Fitting a nanobody loop to a strand of a DUF695 protein

A phenylalanine on a helix, with a beta strand running close by, was the landmark of this binding site. The two offered a nanobody both a nonpolar surface to lean on and a stretch of backbone to pair with. The target was a DUF695 domain-containing protein from Paenibacillaceae, possibly just one domain of it. All the structures and binding outcomes described here were computed, not measured.

Target sequence: MSDQWKVYLSKSKTLIRVDVGIIEDVPINDAVTLLEVNIKSRSFFSKKLDNELVGKVEDEIDSHLTDLDFVVGAITYADSKSFYYYTKQKDLLFNMLNKVLSKYKKLKCVISIGDDPNWQFYLENLYPDDLKSN

Starting nanobody: QVQLVESGGGLVQAGGSLRLSCTASGYTSGITTRAWYRQAPGKERELVAAISKGGITNYADSVKGRFTISRDNTKNTVSLQMDSLKPEDTAVYYCNAVVEIEDGSLEYYFWGQGTQVTVSS

Predicted starting complex, target first:
């Protein structure tokens, strides 16, 4: 698997970070569960996201990942940021995410979990359209 | 922690009706919101309808007056009655359940596997 990453602006003006090299291994990864972590501020007075704090969250999550977890990308919205993972060990990853995220009380975090065995979200929502013919 | 099973999709002619159903199992006492989303090829997943524990509903503008969401908390089932179907309603429909942690700092979204709805012209 190549660690080939792209950063680009989507048509809807969101900033996307994606591992475009991971697609070459999709059939062999057997990682059928998609998890999204969406992070936003809990402040009623400011919707601006503390990028340093979000970076600490991302780093702490990354420090607990194993060879069975695949970081595929991130989307930066105006007032939130989402991180995307596919995994072969959904219960363990979910429990780790819950434990890590529960420590960050200044943030509103949403963990989304569901099966996506064909990596449809990755292909349709993260992978750059201009690279699909390659 | 929460398992969702969808049913009721299929092929129908324009102007027809379908009823989708989704049953939740596992940690169902914590579920606050049930919803249906849909995703057509090449489009983003969009909210179709949502219903709170207390019965408050919300609909996408494109389906108002045609679709009805309902919820049976004793059977842990959410249904979507889809009437006056149009070809643009063709999509995979996903059932969703939301669990909120006590102070609102953390939410969990659980998704079903999706059920195909195809509306022919």
């Amino acid at each position: 698997m190549s660690d080939q990453w792209k950063v680009y602006l989507s048509k809807s003006k969101t900033l996307i970070r994606v591992d475009v090299g991971i697609i070459e291994d999709v059939p062999i990864n057997d990682a059928v569960t998609l998890l999204e972590v969406n992070i936003k501020s809990r402040s009623f007075f400011s919707k601006k996201l503390d990028n340093e704090l979000v970076g600490k969250v991302e780093d702490e999550i990354d420090s607990h990942l194993t060879d069975l977890d695949f970081v595929v990308g991130a989307i930066t919205y105006a007032d939130s940021k989402s991180f995307y993972y596919y995994t072969k060990q959904k219960d363990l990853l979910f429990n780790m995410l819950n434990k890590v995220l529960s420590k960050y009380k200044k943030l509103k975090c949403v963990i989304s979990i569901g099966d996506d065995p064909n990596w449809q979200f990755y292909l349709e929502n993260l992978y750059p359209d201009d690279l699909k013919s390659n | 922690q929460v398992q969702l099973v969808e049913s009721g999709g299929g092929l129908v002619q324009a102007g027809g009706s379908l009823r989708l159903s989704c049953t939740a199992s596992g940690y169902t006492s914590g579920i606050t919101t049930r919803a249906w989303y849909r995703q057509a090829p090449g489009k983003e997943r969009e909210l179709v309808a949502a219903i709170s524990k207390g019965g408050i509903t919300n609909y996408a503008d494109s389906v108002k007056g045609r679709f009805t969401i309902s919820r049976d908390n004793t059977k842990n089932t959410v249904s979507l009655q889809m009437d006056s179907l149009k070809p643009e309603d063709t999509a995979v429909y996903y059932c969703n359940a939301v669990v909120e942690i006590e102070d609102g700092s953390l939410e969990y979204y659980f998704w079903g596997q999706g059920t195909q709805v195809t509306v022919s012209s």

Residues are numbered sequentially along each chain, without an antibody numbering scheme. In the starting model, the binder's CDR3 loop lay along the target's strand. Binder residues Ser105, Glu107, Tyr109 and Trp111 made a ladder of backbone hydrogen bonds to target Cys109, Ile111 and Ile113. Neighbors in a strand point opposite ways, and the binder's intervening Leu106, Tyr108 and Phe110 faced the side bearing the target's Phe94, Asn98 and Leu101. Binder Asp103 and Glu107 formed salt bridges with target Lys105 and Lys108, respectively. Each step changed the binder, starting from the best design so far, and was judged against that design.

The first step, Leu106Phe, made the nanobody a poorer predicted binder. Leucine had nestled against the target's Leu101, Cys109 and Ile111, whereas the phenylalanine variant could not be placed with confidence. A rigid ring may have been too bulky for this nonpolar patch, and leucine stayed.

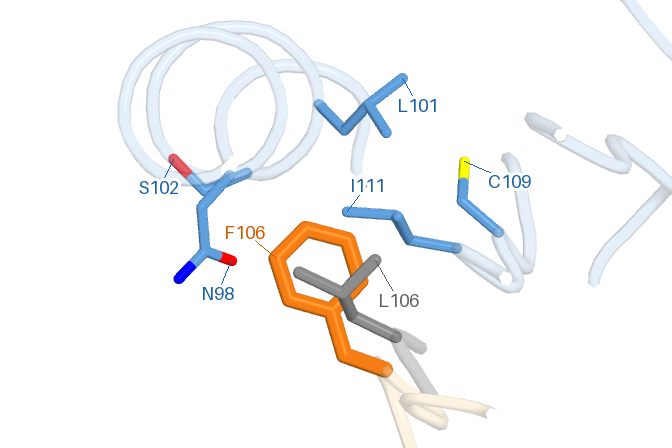
Leu106Phe near target Leu101, Cys109 and Ile111, with the old side chain in gray, the new one in orange and target residues in blue. Only one of the repeated predictions is pictured each time, with dashes for its possible hydrogen bonds; a bond that most other predictions lack is treated as absent in the text.

Tyr108Glu was expected to reduce affinity sharply and was dropped. The tyrosine had rested against target Phe94, Asn98 and Ile111 and hydrogen-bonded to Asn98. No reliable binding geometry emerged with glutamate, which probably put a charge where a broad ring had covered nonpolar surface.

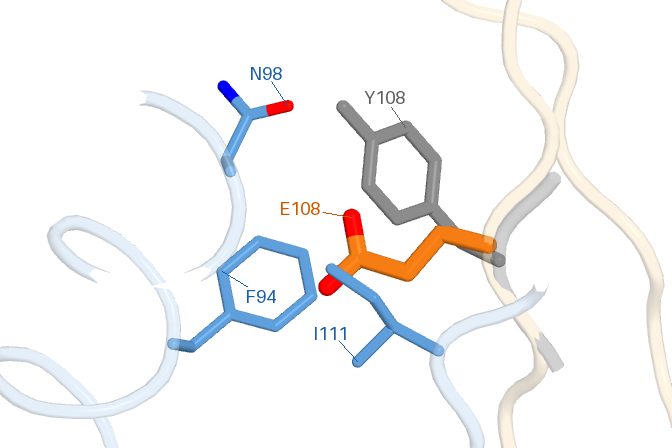
Tyr108Glu, laid onto the earlier design's pose, with target Phe94, Asn98 and Ile111.

With Tyr109Lys, the modelled interaction got much stronger, and this became the best design so far. Like tyrosine, lysine lay against target Val110 and Ser112 and kept the backbone bonds to Ile111 and Ile113. Elsewhere, the binder's framework residues Gln39 and Glu44 gained hydrogen bonds to target Asn125 and Ser12, respectively, while its Phe110 lost touch with target Phe94. Removing the bulky ring may have let the whole nanobody settle differently.

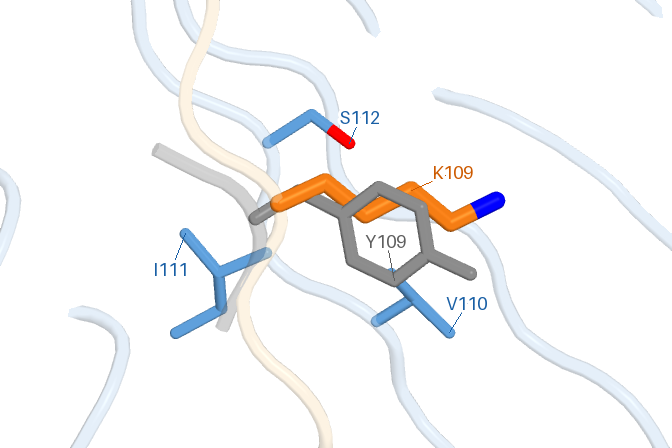
Tyr109Lys beside target Val110, Ile111 and Ser112.

Leu106Gln brought a large predicted loss. The leucine's contacts with target Leu101, Cys109 and Ile111 gave way to an uncertain placement of the binder. Glutamine is close to leucine in size, so its polar amide was the likelier problem among these nonpolar neighbors. The change was not kept.

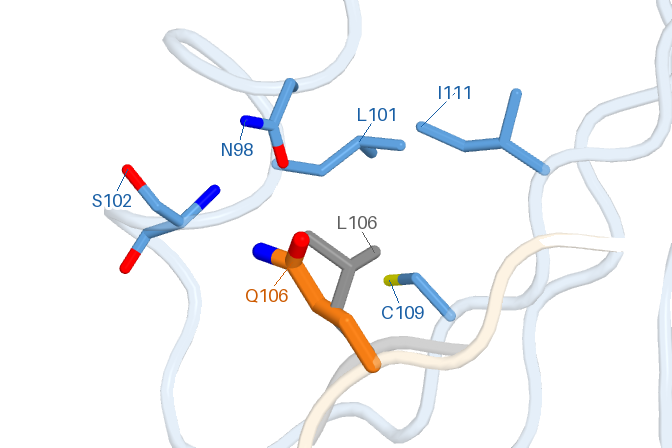
Leu106Gln among target Leu101, Cys109 and Ile111.

Ile56Thr and Leu106Met, made together, left the nanobody more likely to bind, by the model, and both were carried forward. Position 56, in CDR2, had no consistent contact with the target before or after. Methionine met the same three target residues as leucine, and binder Phe110 returned to target Phe94. A flexible, nonpolar chain plausibly suited the patch, but the gain could not be assigned to either change alone.

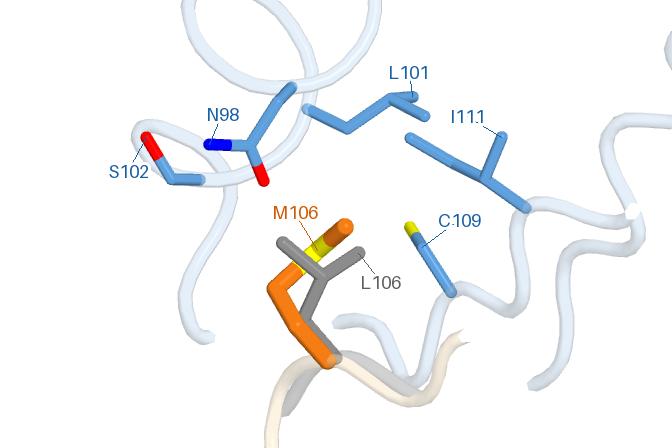
Leu106Met with target Leu101, Ser102, Cys109 and Ile111.

Gly104Tyr left predicted binding about the same, so glycine remained. By this point the glycine only grazed target Arg42 and Lys108. Tyrosine made a backbone hydrogen bond to Lys108, but its ring found no steady partner, suggesting that the extra bulk was tolerated without being useful.

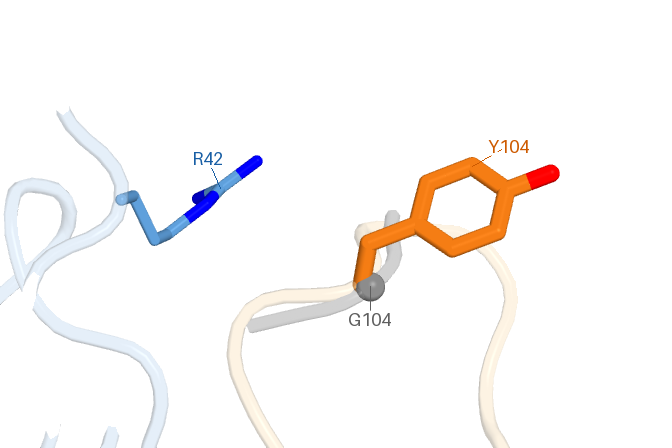
Gly104Tyr near target Arg42.

The modelled interaction weakened with Tyr108Phe, which was set aside. The ring still covered target Phe94, Asn98 and Ile111, but without a hydroxyl the hydrogen bond to Asn98 disappeared. Farther away, binder Gly42 lost a backbone bond to target Glu124, and binder Gln1 came against target Asp91. The hydroxyl seemed to add something that packing alone could not supply.

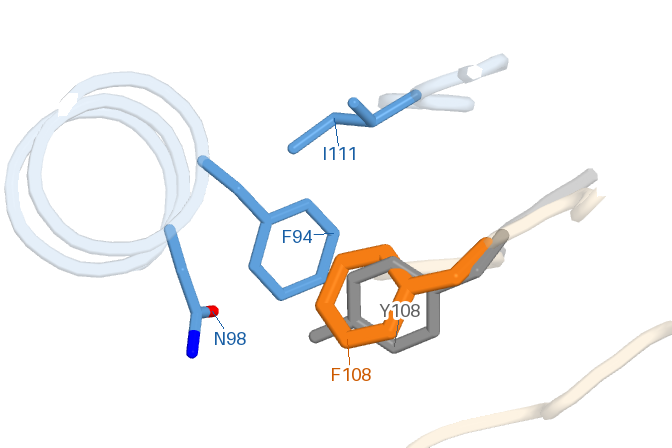
Tyr108Phe against target Phe94, Asn98 and Ile111.

Tyr108Leu produced a much poorer predicted binder, and tyrosine again stayed. Leucine reached target Phe94 and Ile111 but lost both the packing and the hydrogen bond at Asn98. Set beside the milder result with phenylalanine, this suggested that the ring's breadth mattered as well as the hydroxyl.

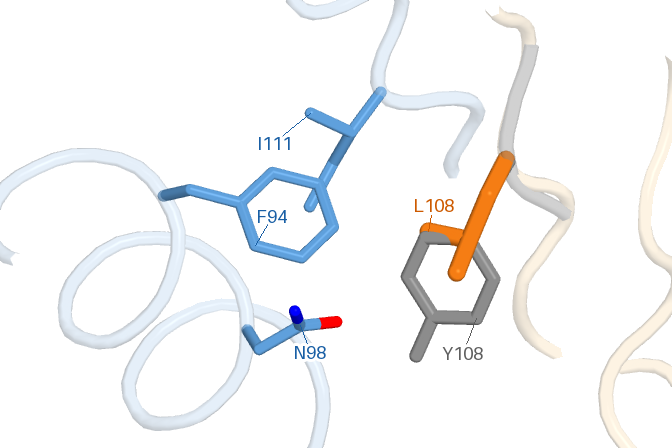
Tyr108Leu beside target Phe94, Asn98 and Ile111.

Glu107Asn made binding far less likely, by the model, and was discarded. Asparagine preserved the backbone bonds to target Cys109 and Ile111 and the contact with Val110, but a neutral amide could not form the salt bridge to Lys108. Binder Asp103 also lost its backbone bond to target Arg42. Polarity was apparently no substitute for charge and reach.

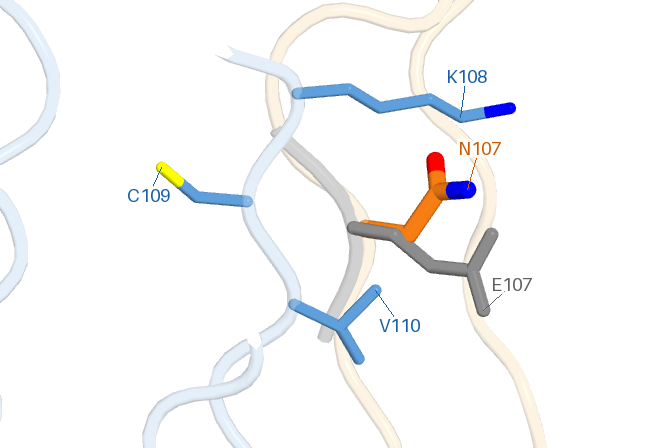
Glu107Asn along target Lys108, Cys109 and Val110.

Lys109Thr brought no clear predicted gain or loss, and lysine was retained. Threonine held the backbone bonds to target Ile111 and Ile113 but gave up the packing on Val110 and Ser112, while binder Phe110 slipped off target Phe94. Since a short, neutral residue did about as well, lysine's earlier advantage probably owed more to the removal of tyrosine than to its own charge.

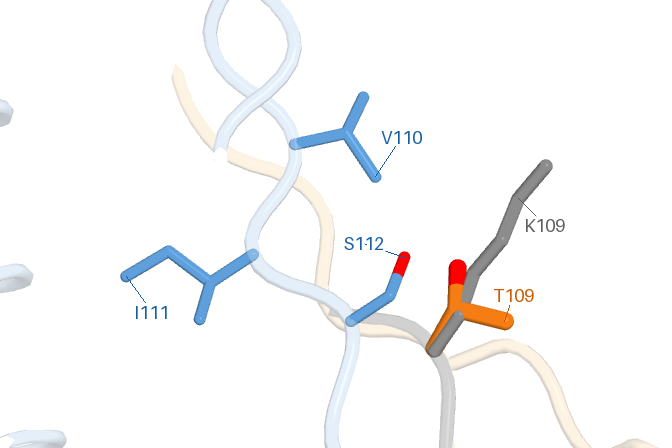
Lys109Thr next to target Val110, Ile111 and Ser112.

A steep drop in affinity was expected from Glu107Leu, so it went no further. Leucine still touched target Val110 and paired through its backbone with Cys109 and Ile111. The only contact lost was the salt bridge to Lys108, which pointed again to the value of the negative charge.

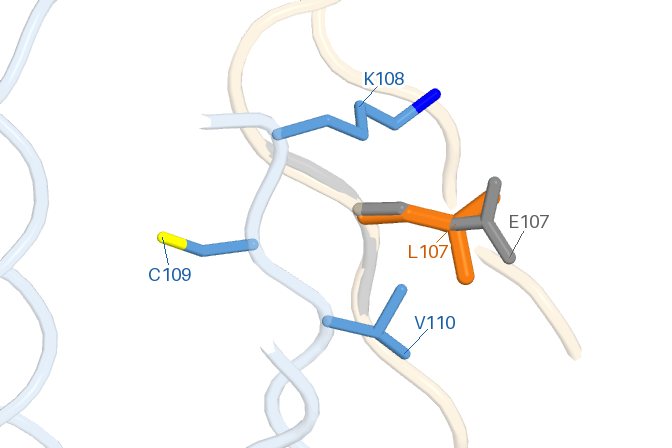
Glu107Leu with target Lys108, Cys109 and Val110.

Ser105Leu came out as a predicted loss and was not adopted. Both residues lay against target Arg42 and made the backbone bond to Cys109. With leucine, however, binder Asp103 lost its bond to target Arg42, and binder Glu107 lost its salt bridge to target Lys108. The larger side chain may have disturbed the polar contacts on either side.

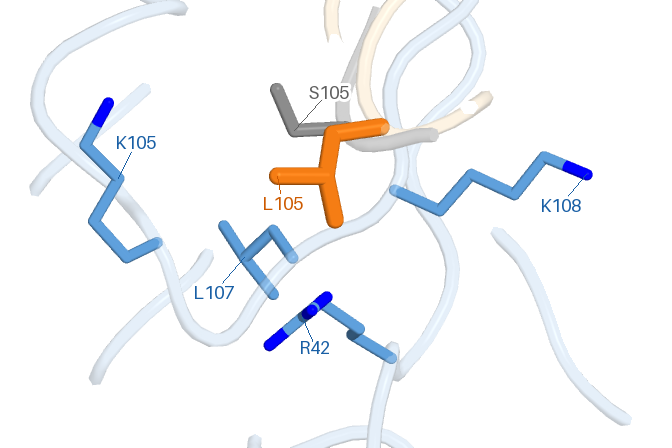
Ser105Leu near target Arg42, Lys105, Leu107 and Lys108.

The pair Tyr108Ser and Phe110Tyr greatly weakened the modelled interaction, and neither was kept. The original rings had together covered target Phe94, Asn98, Ile111 and Ile113, and the variant had no dependable pose. Losing the ring at 108 fitted the earlier pattern, though the added hydroxyl at 110 could also have contributed.

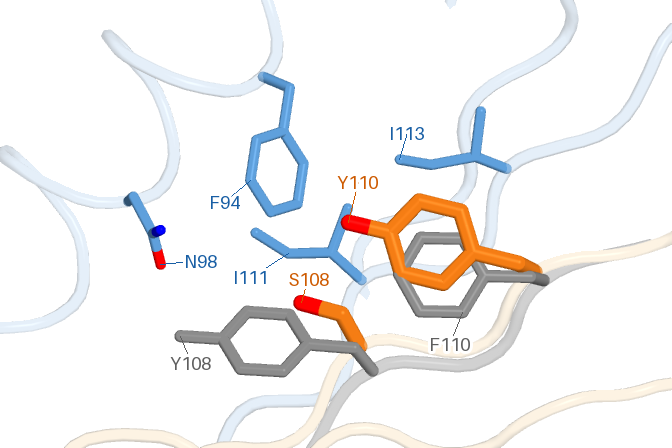
Tyr108Ser and Phe110Tyr with target Phe94, Asn98, Ile111 and Ile113.

Glu107Met was expected to reduce affinity, and glutamate stayed. Once more, the backbone pairing and the contact with target Val110 survived while the salt bridge to Lys108 vanished. The penalty was smaller than with asparagine or leucine, perhaps because methionine better mimicked glutamate's long shape, although the contacts did not show why.

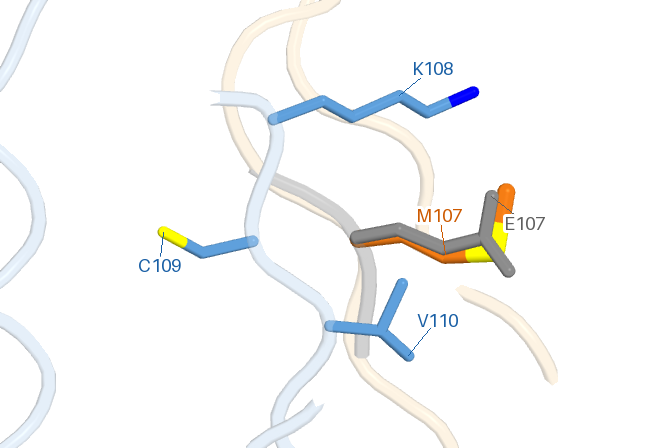
Glu107Met beside target Lys108, Cys109 and Val110.

After Gly104Asn, the nanobody was about as likely to bind as before, by the model, and the best design so far stood. Where glycine had brushed target Arg42 and Lys108, asparagine brushed only Lys108, and its amide formed no hydrogen bond. Binder Phe110 lost its contact with target Phe94, at no evident cost.

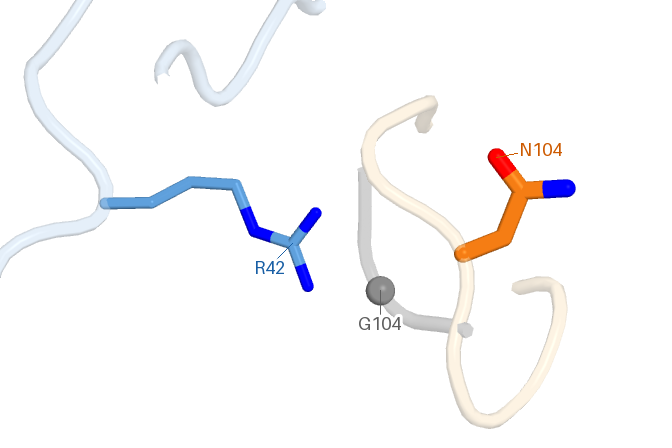
Gly104Asn close to target Arg42.

Gly104Val was expected to enhance affinity and became the best design so far. Valine made a backbone bond to target Lys108, while the binder's Asp103 lost its bond to target Arg42 and its Phe110 left target Phe94. These contacts did not explain the gain, since tyrosine had made the same bond without benefit. Valine, which branches close to the backbone, may have steadied the loop in an extended shape.

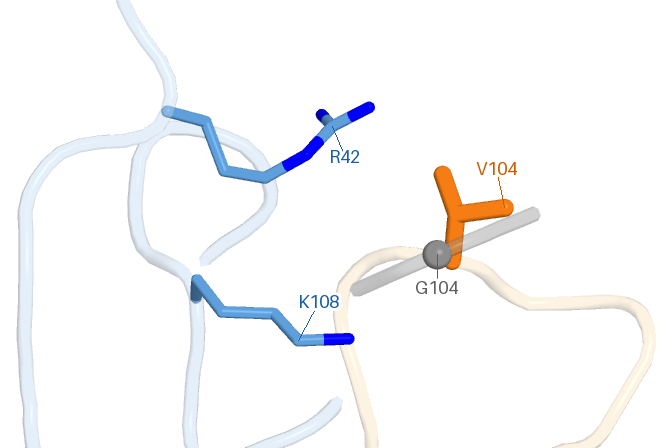
Gly104Val with target Arg42 and Lys108.

Met106Leu and Lys109Tyr, which restored two starting residues, gave a far poorer predicted binder and were both dropped. Methionine had by now also reached target Ser102. Leucine traded that contact for Asn98 and kept Leu101, Cys109 and Ile111. Tyrosine reproduced lysine's contacts, and binder Glu107 added packing against target Lys108. The contacts offered little explanation, and although the result agreed with the earlier gain on removing Tyr109, the two effects could not be separated.

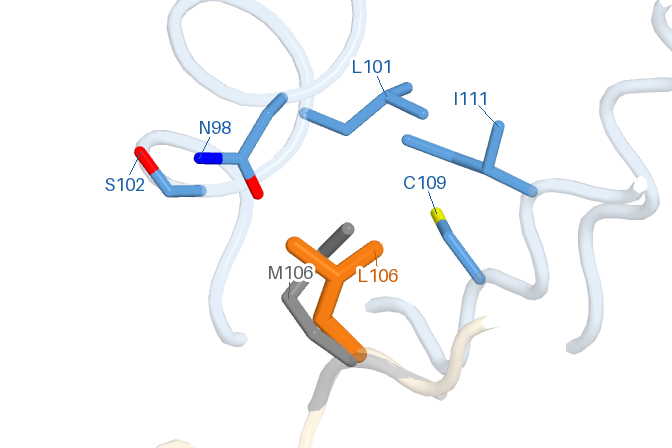
Met106Leu among target Asn98, Leu101, Ser102, Cys109 and Ile111.

Combining Ser105Ile with Glu107Val led to a large predicted loss, and neither change was carried forward. Both positions kept their backbone bonds and their respective contacts with target Arg42 and Val110, but valine could not form the salt bridge to Lys108. The binder also lost the salt bridge from Asp103 to target Lys105, the bond from Val104 to target Lys108, and the contact of Met106 with target Ser102. Added bulk at 105 and lost charge at 107 had each been unfavorable before, so either or both may have been responsible.

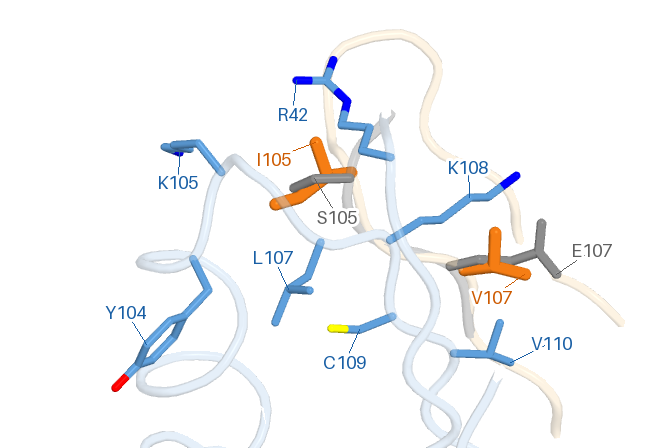
Ser105Ile and Glu107Val near target Arg42, Lys105, Lys108, Cys109 and Val110.

The best design overall carried Ile56Thr, Gly104Val, Leu106Met and Tyr109Lys. It was a far better predicted binder than the starting nanobody, and its interface was modelled with confidence.

Final nanobody: QVQLVESGGGLVQAGGSLRLSCTASGYTSGITTRAWYRQAPGKERELVAAISKGGTTNYADSVKGRFTISRDNTKNTVSLQMDSLKPEDTAVYYCNAVVEIEDVSMEYKFWGQGTQVTVSS

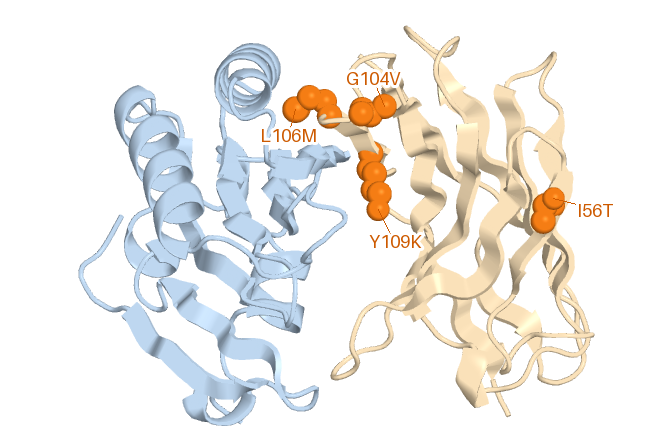
The final complex, with the target in pale blue, the binder in pale orange and the side chains that differ from the start as orange spheres.

The predictions favored a binder that paired its backbone with target Cys109, Ile111 and Ile113, with framework hydrogen bonds to target Ser12, Glu124 and Asn125 alongside. That pairing was not enough by itself, since many poorer variants kept it. On the helix side, the preferred residue at binder position 108 was tyrosine, with a ring for target Phe94 and Ile111 and a hydroxyl for Asn98. Position 106 suited a nonpolar, nonaromatic chain against target Leu101, Cys109 and Ile111, methionine in the best design, while binder Phe110 covered target Ile113.

Toward the target's lysines, the predictions favored glutamate at binder position 107 for Lys108, with binder Asp103 paired to Lys105. They also favored a small serine at 105, valine at 104, and lysine or threonine at 109. The choices to avoid, by the model, were a ring or an amide at 106, anything that stripped the ring or hydroxyl from 108, a neutral residue at 107, a bulky nonpolar chain at 105, and tyrosine at 109.